Nanobody mutations at an alpha/beta hydrolase interface

A tryptophan on a helix of the target, an alpha/beta hydrolase family protein, marked a site lined with other aromatic side chains and glycine-rich loops. The binder was a 125-residue nanobody (VHH). All structures and binding changes described here were computed, not measured.

Target sequence: MTTFALIHGGGGSGWDFHLLVPELAARGHDAVAPDLPITDPAAGLDSFAETVLDALGDRTDVAVVGHSYGGFTAPLVAAKVRARLLVYLAGMIPAPGEPPGQWWGNTGFASPAGLNDLETYFNDVPPELARECQARGREQASREGGEPWPLPAHPDVPTRVLLCRDDRFFTRDFQRRVARERLGLEPDEIDGSHCVALSRPAELADRLISYL

Starting nanobody: QVQLVETGGGLVQAGGSLRLSCAASGRTGGIDAIAWFRQAPGTEREFVALIKASGDTKYADSVKGRFVISRDNDKNMAYLQMNSLKSEDTAIYYCGANNPLFYRNRDSPRGYDYWGQGTQVTVSS

Structure prediction before any mutation:
Amino acid sequence: MTTFALIHGGGGSGWDFHLLVPELAARGHDAVAPDLPITDPAAGLDSFAETVLDALGDRTDVAVVGHSYGGFTAPLVAAKVRARLLVYLAGMIPAPGEPPGQWWGNTGFASPAGLNDLETYFNDVPPELARECQARGREQASREGGEPWPLPAHPDVPTRVLLCRDDRFFTRDFQRRVARERLGLEPDEIDGSHCVALSRPAELADRLISYL
Amino acid sequence: QVQLVETGGGLVQAGGSLRLSCAASGRTGGIDAIAWFRQAPGTEREFVALIKASGDTKYADSVKGRFVISRDNDKNMAYLQMNSLKSEDTAIYYCGANNPLFYRNRDSPRGYDYWGQGTQVTVSS
């Protein structure tokens, strides 16, 4: 039994994985999906990593999944627990010394013009579920955006990049380019929007387990 | 990474109009929301209006119906058309822009990553 540490994106919470956690459990795998302290102005990536580590406790067989902005936290956790697997799920791939706030410019990210949040992030999520996700959003008040990303190199952990084929926020071509440039990896692909854990939790669970 | 410069401030009689401009330069492709805030002496920055890359807009109640925000993404410009100006509109107007973090509080200065130096608007009665 592997424990999945599920790390939410910017403004999110562990609720973002509430449909994925039962699918992993049905397949015999434990999961933790803590709320990162993003509303605390004193919190940074070190606090985020410690929150995940506290949720993991003394578990020793760990796979770490960083969704979106959770990609800045996931490798820190993976290094500390010597995870068997690190997955960037539509994830932002960090670079040593790069503040997360500079990631957007440094990767050449382009905002999707003419699309609202439902169209951008939730294009395959049932509308009521998408609106509940939006209503549960939390202010990102923490300090990590201005602080250099703290590892000197990507951790030596078996790593997968999993892009969502219908993601309108991080397009397929953008994610492929960043993964090649920063990790030398070709992404795997899954059908779904940026928020695939809400739209296709069973397919996502099967895919994550297949990497074990 | 992004620099913002406001222009178009000045002195105007009550009932008059001004148009503010916010020019963005640098690595601007990732900007999501552009917003105007204003600050009168002895007060905190107050939300005025925002426009997202989607084209969606929001206005403070105090300016709704009088102010119109617009955006030209090709020129990296945002504009605030201010009509029917009142003496209580007198303030330094600041342009802010953000990176697209999921679930940002766009009505608060904390929701913005880049700021201009501001432009003075003075409405004489």

Numbering runs sequentially along each chain, without an antibody scheme. Initially, the binder's CDR3 lay against target Trp104 and nearby aromatics, CDR1 followed the target loop around Ser111, and CDR2 reached target Gly114 and Asp117. Each variant mutated the working design, meaning the best nanobody up to that point.

Variant 1. Lys52 to His and Pro100 to Leu replaced a lysine salt-bridged to target Asp117 and a proline nestled against target Trp104, Phe109 and Phe169. This form was predicted to perform far worse than the starting design. It could not be placed reliably on the target, so neither mutation could be singled out.

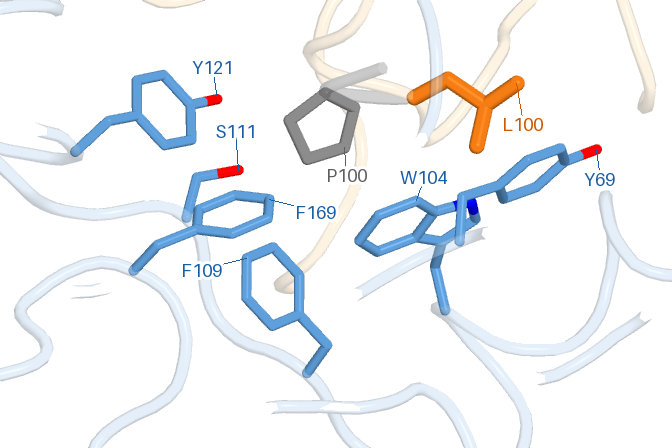
Binder Pro100 to Leu, with the old side chain gray, the new one orange, and target residues including Trp104, Phe109 and Phe169 blue. Dashes in these pictures mark polar contacts in a single prediction; some don't hold up in repeat predictions, and the text doesn't count them.

Variant 2. Asn99 to Leu and Leu101 to Ile both fell in CDR3. Asn99 had hydrogen-bonded to the target Gly101 backbone and touched Trp104, while Leu101 met target Tyr69 and Gln140. Modelled binding was weaker than in the working design. Leu99 kept the packing but lacked the amide needed for the hydrogen bond, a plausible cost. Ile101 added target Gly10, while binder Gln1 and Gly30 lost contacts.

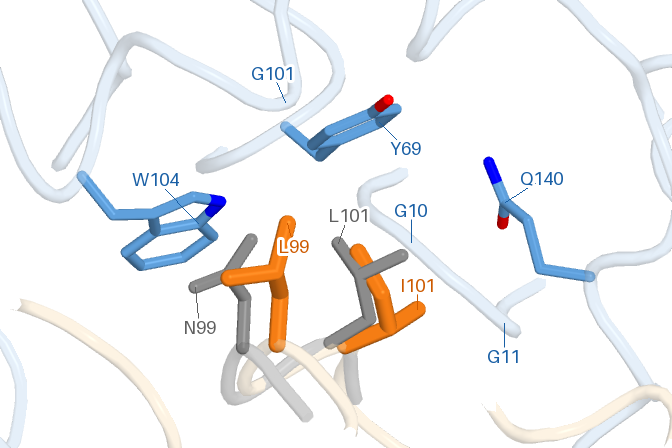
Binder Asn99 to Leu and Leu101 to Ile, with target Tyr69, Gly101, Trp104 and Gln140.

Variant 3. Pro100 to Tyr altered the residue in the target's aromatic cluster, and Tyr103 to Phe altered one resting on target Gly137. The variant was dropped, with much poorer predicted binding. Tyr100 reached additionally to target Ser111 and Pro112, and Phe103 shifted to target Gly11. Binder Gly30 lost its backbone hydrogen bonds, suggesting that the larger ring at 100 crowded CDR1.

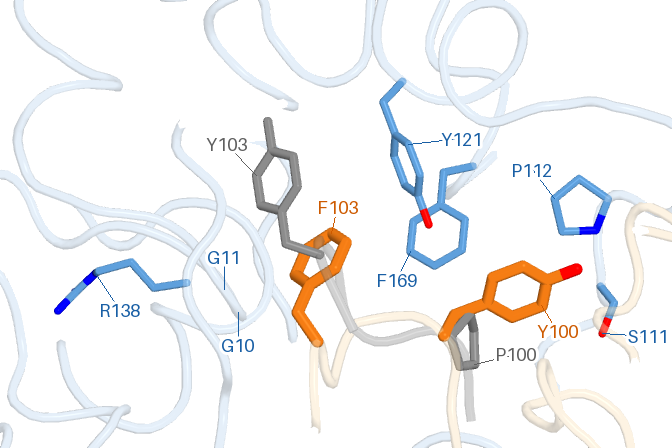
Binder Pro100 to Tyr and Tyr103 to Phe, with target Gly11, Ser111, Pro112 and Phe169.

Variant 4. Gly30 to Asn came with Ser54 to Gln. The glycine's backbone had bonded to target Phe109 and Ser111, while the CDR2 serine only grazed target Gly114, Leu115 and Asn116. Following these mutations, the complex showed severely impaired predicted binding. No dependable arrangement emerged, though either position may have lacked room for a larger side chain.

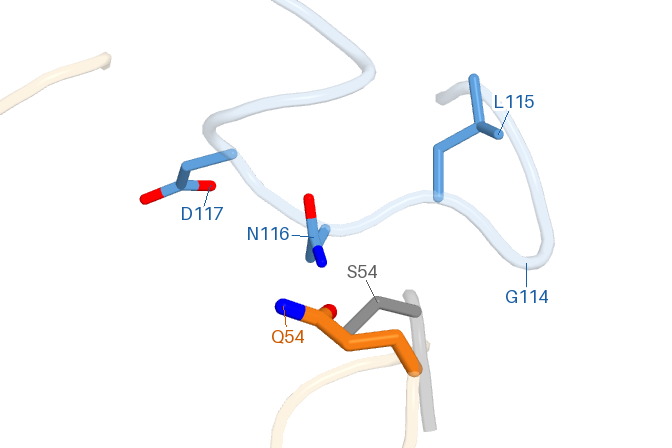
Binder Ser54 to Gln, beside target Gly114 through Asp117.

Variant 5. Ser54 to Phe enlarged that lightly engaged serine, and Tyr103 to Ala removed the ring lying on target Gly137. The computed change in binding was a large decrease. The nanobody's position was too uncertain for contacts to explain it.

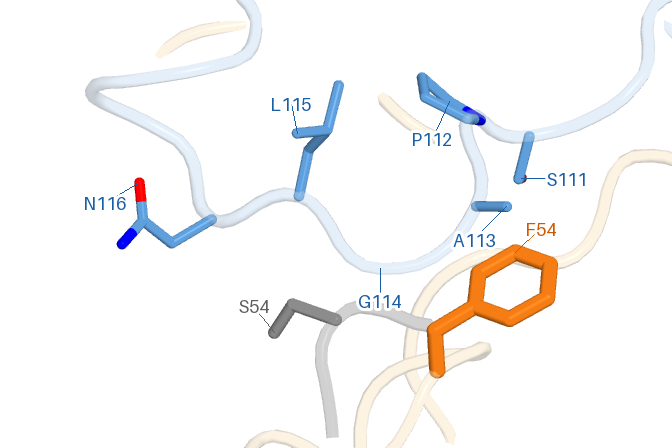
Binder Ser54 to Phe, beside target Ser111 through Asn116.

Variant 6. Gly29 to Ser was paired with Leu101 to Ile. The CDR1 glycine had shared a backbone hydrogen bond with target Ser111, and the leucine had touched target Tyr69 and Gln140. Predicted affinity was raised, and this became the working design. Ser29 kept its backbone bond, added a hydrogen bond to the target Phe109 backbone and leaned on Ala110. Ile101 again added target Gly10. A small hydroxyl probably suited the exposed backbone, although neither mutation was tested alone.

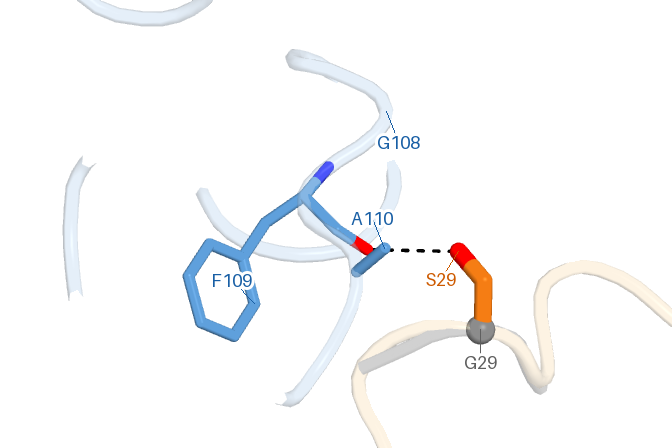
Binder Gly29 to Ser, with target Gly108, Phe109 and Ala110.

Variant 7. Gly30 to Ala accompanied Tyr103 to Gly. The glycine had bonded to target Phe109 and Ser111, while the tyrosine now lay against target Gln134 and Gly137, hydrogen-bonding to the former's backbone. This form was predicted to perform better, and both mutations were carried forward. Ala30 retained its bonds and gained packing against target Trp104 and Phe109. Gly103 paired backbone to backbone with target Gln140. Binder Arg110 gained a salt bridge to target Glu139, binder Ile101 traded target Gly10 for Trp104, and binder Phe102 left target Phe122. The methyl may have filled a gap while glycine let CDR3 resettle.

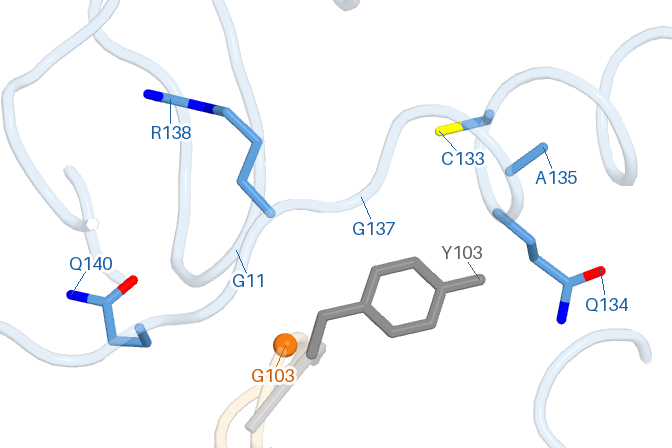
Binder Tyr103 to Gly, with target Gln134, Gly137 and Gln140.

Variant 8. Arg27 to Leu and Ala53 to Asn changed CDR1 and CDR2. The arginine had touched target Gly105 and hydrogen-bonded to Asn106, and the alanine had paired with the target Gly114 backbone. The modelled association was weaker than in the working design. Leu27 kept only the packing, Asn53 bonded to the target Pro112 backbone instead, and binder Gln1 lost its bond to target Gly105. The lost polar contacts probably outweighed the new one.

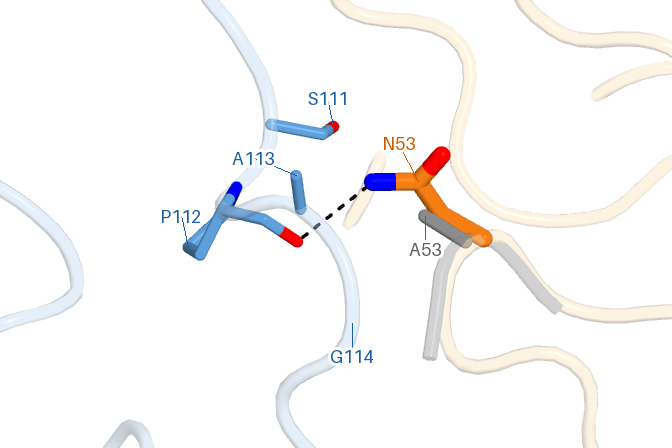
Binder Ala53 to Asn, beside target Ser111 through Gly114.

Variant 9. Asn99 to Phe and Gly103 to Phe replaced residues bonded to the backbones of target Gly101 and Gln140, respectively. Predicted to bind far worse, the variant was discarded. Phe99 touched target Trp104, and Phe103 spread over target Gly137 to Glu139, but both hydrogen bonds disappeared, as did bonds from binder Gln1. Aromatic packing apparently could not replace them.

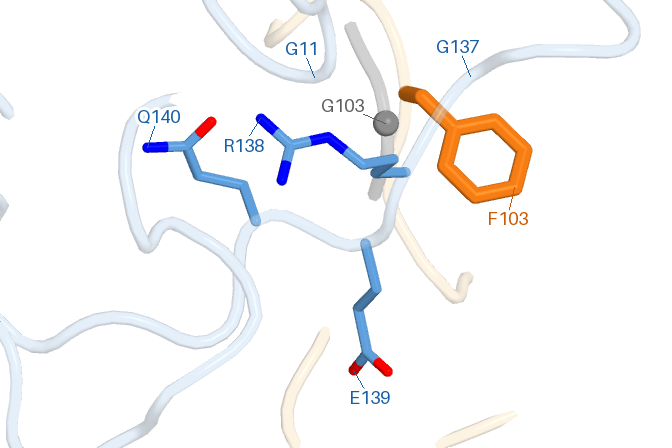
Binder Gly103 to Phe, with target Gly11 and Gly137 through Gln140.

Variant 10. Ser29 to Pro and Ala33 to Ser both lay in CDR1. Ser29 had engaged target Phe109, Ala110 and Ser111, whereas Ala33 had no lasting contact. After these mutations, computed binding was greatly impaired. Pro29 merely brushed target Phe109, Ser33 stayed unengaged, and binder Gln1 lost contacts. Proline has neither a hydroxyl nor a backbone NH, which probably undid the pairing with the target loop.

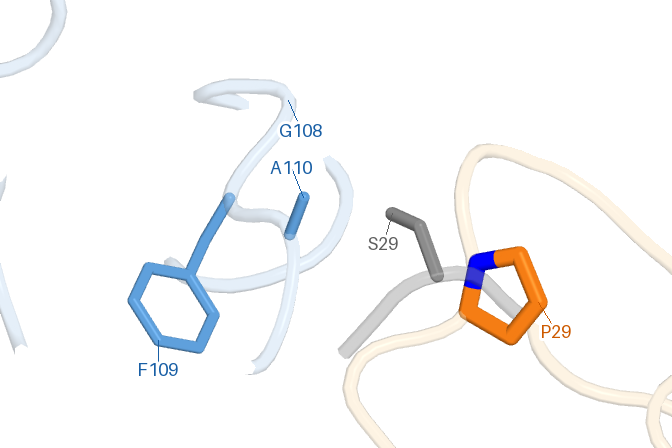
Binder Ser29 to Pro, with target Gly108, Phe109 and Ala110.

Variant 11. Pro100 to Asp was combined with Phe102 to His. The proline had occupied the aromatic cluster, while the phenylalanine touched target Gly11 and Tyr121 and bonded to the Gly11 backbone. The predicted change in binding was a steep fall. No trustworthy placement was found. Burying a carboxylate among aromatic rings was a plausible penalty, though the histidine may have contributed.

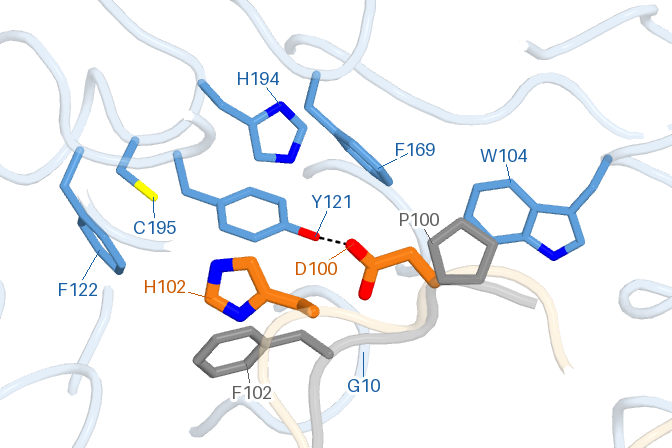
Binder Pro100 to Asp and Phe102 to His, with target Trp104, Tyr121, Phe122 and Phe169.

Variant 12. Arg27 to Ile replaced a hydrogen-bond partner of target Asn106, and Ile31 to Leu changed a CDR1 residue whose backbone bonded to target Ser111. Relative to the working design, expected affinity was lowered. Leu31 kept its bond. Ile27 still touched target Gly105 but lost Asn106, and binder Gln1 lost hydrogen bonds. As in variant 8, a nonpolar residue at 27 seemed ill suited to this polar edge.

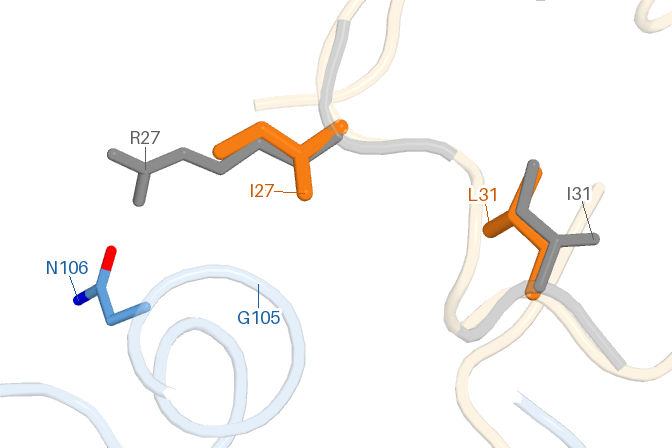
Binder Arg27 to Ile and Ile31 to Leu, with target Gly105 and Asn106.

Variant 13. Ser54 to Val and Gly103 to Thr put branched side chains where the serine had skimmed target Gly114 to Asn116 and the glycine had bonded to target Gln140. This form was predicted to perform far worse than the working design. Its placement was unreliable, so crowding near the target backbone remained only a possible explanation.

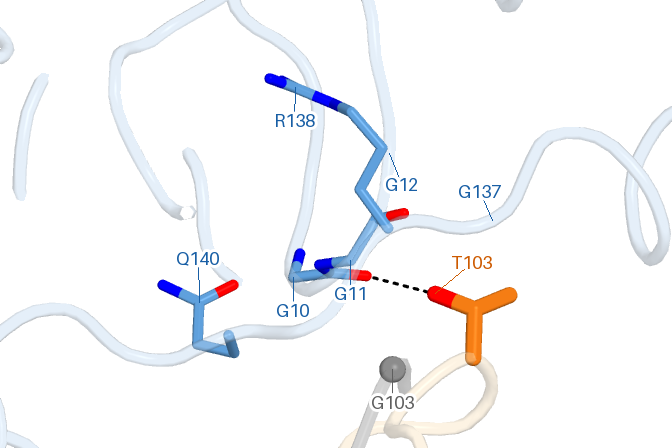
Binder Gly103 to Thr, with target Gly11, Gly137, Arg138 and Gln140.

Variant 14. Lys52 to Tyr and Asp56 to Gly removed two CDR2 charges. The lysine had paired with target Asp117, and the aspartate had scarcely reached target Asn116. Modelled binding was much weaker. Neither new residue held a steady contact, and binder Gln1 lost hydrogen bonds. Losing the salt bridge was one likely cost, and a looser CDR2 may have been another.

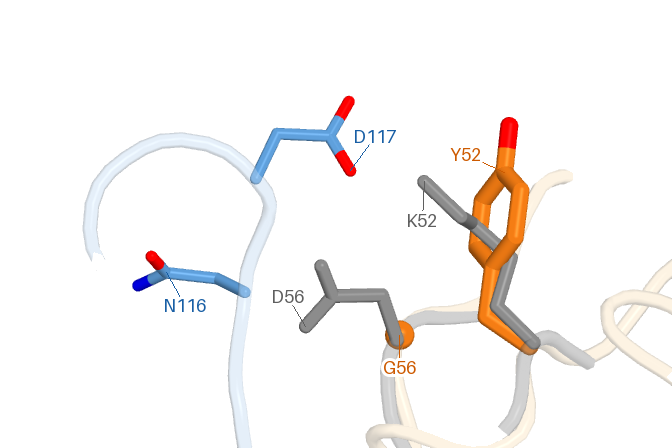
Binder Lys52 to Tyr and Asp56 to Gly, with target Asn116 and Asp117.

Variant 15. Phe102 to Arg and Arg106 to Tyr were both in CDR3. The phenylalanine had met target Gly11 and Tyr121, while Arg106 had no persistent target partner. The variant was predicted to bind better and was kept as the working design. Arg102 preserved the backbone bond to target Gly11 and the packing against Tyr121, as its long, flat-ended side chain might allow. Tyr106 remained unengaged, and binder Ile101 returned from target Trp104 to Gly10. These contacts did not clearly explain the gain.

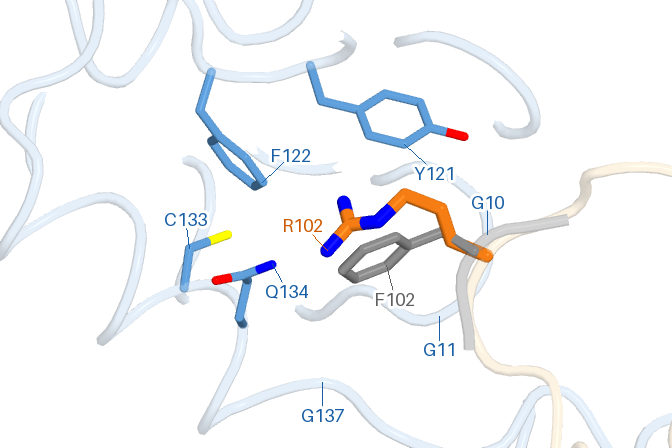
Binder Phe102 to Arg, with target Gly11, Tyr121 and Phe122.

Variant 16. Ala30 to Ser and Ile101 to Asp made two packing residues polar. The alanine had lain against target Trp104 and Phe109, and the isoleucine against target Gly10, Tyr69 and Gln140. Predicted affinity was lowered. Ser30 kept the alanine's contacts, but Asp101 made only glancing ones. Binder Arg102 gained a salt bridge to target Asp16 while losing its bond to Gly11. Lost nonpolar packing at 101 seemed the likelier cause.

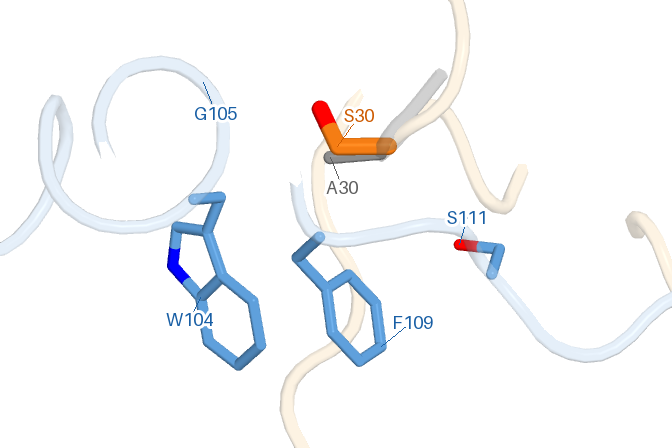
Binder Ala30 to Ser, with target Trp104, Phe109 and Ser111.

The best design overall was variant 15, carrying Gly29 to Ser, Gly30 to Ala, Leu101 to Ile, Phe102 to Arg, Tyr103 to Gly and Arg106 to Tyr. It was predicted to bind far better than the start, with a confidently modelled interface.

Final nanobody: QVQLVETGGGLVQAGGSLRLSCAASGRTSAIDAIAWFRQAPGTEREFVALIKASGDTKYADSVKGRFVISRDNDKNMAYLQMNSLKSEDTAIYYCGANNPIRGRNYDSPRGYDYWGQGTQVTVSS

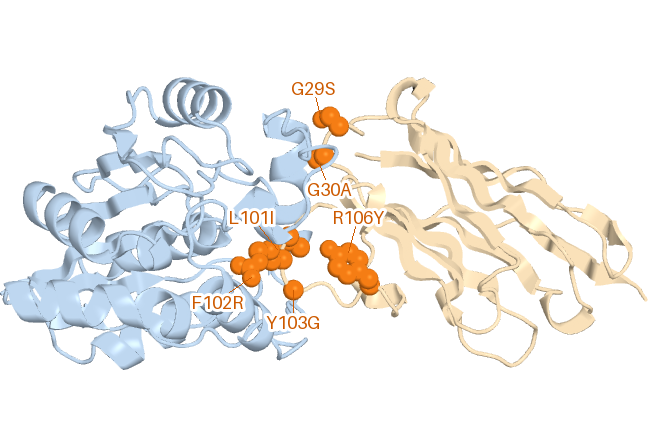
The final complex, with the target pale blue, the binder pale orange and side chains differing from the start as orange spheres.

The predictions favored a binder that followed the target's backbone closely and packed compactly against its aromatics, although paired mutations left individual preferences inferred. In CDR1, that meant a hydrogen-bonding Arg27 facing target Asn106, then small Ser29 and Ala30 which, with the Ile31 backbone, held target Phe109 to Ser111. In CDR3, it meant Asn99 for the target Gly101 backbone, Pro100 in the aromatic cluster, nonpolar Ile101 against target Tyr69, Arg102 along target Tyr121, and Gly103 close to target Gln140. Binder Gln1, Ala53, Asn105 and Arg110 supplied supporting contacts.

The predictions also favored keeping binder Ser54 small and retaining Lys52, though its salt bridge was not among the final contacts. They disfavored variants with nonpolar replacements at binder positions 27 or 99, proline at 29, larger residues at 100, aspartate at 100 or 101, or a bulky or branched replacement for Gly103.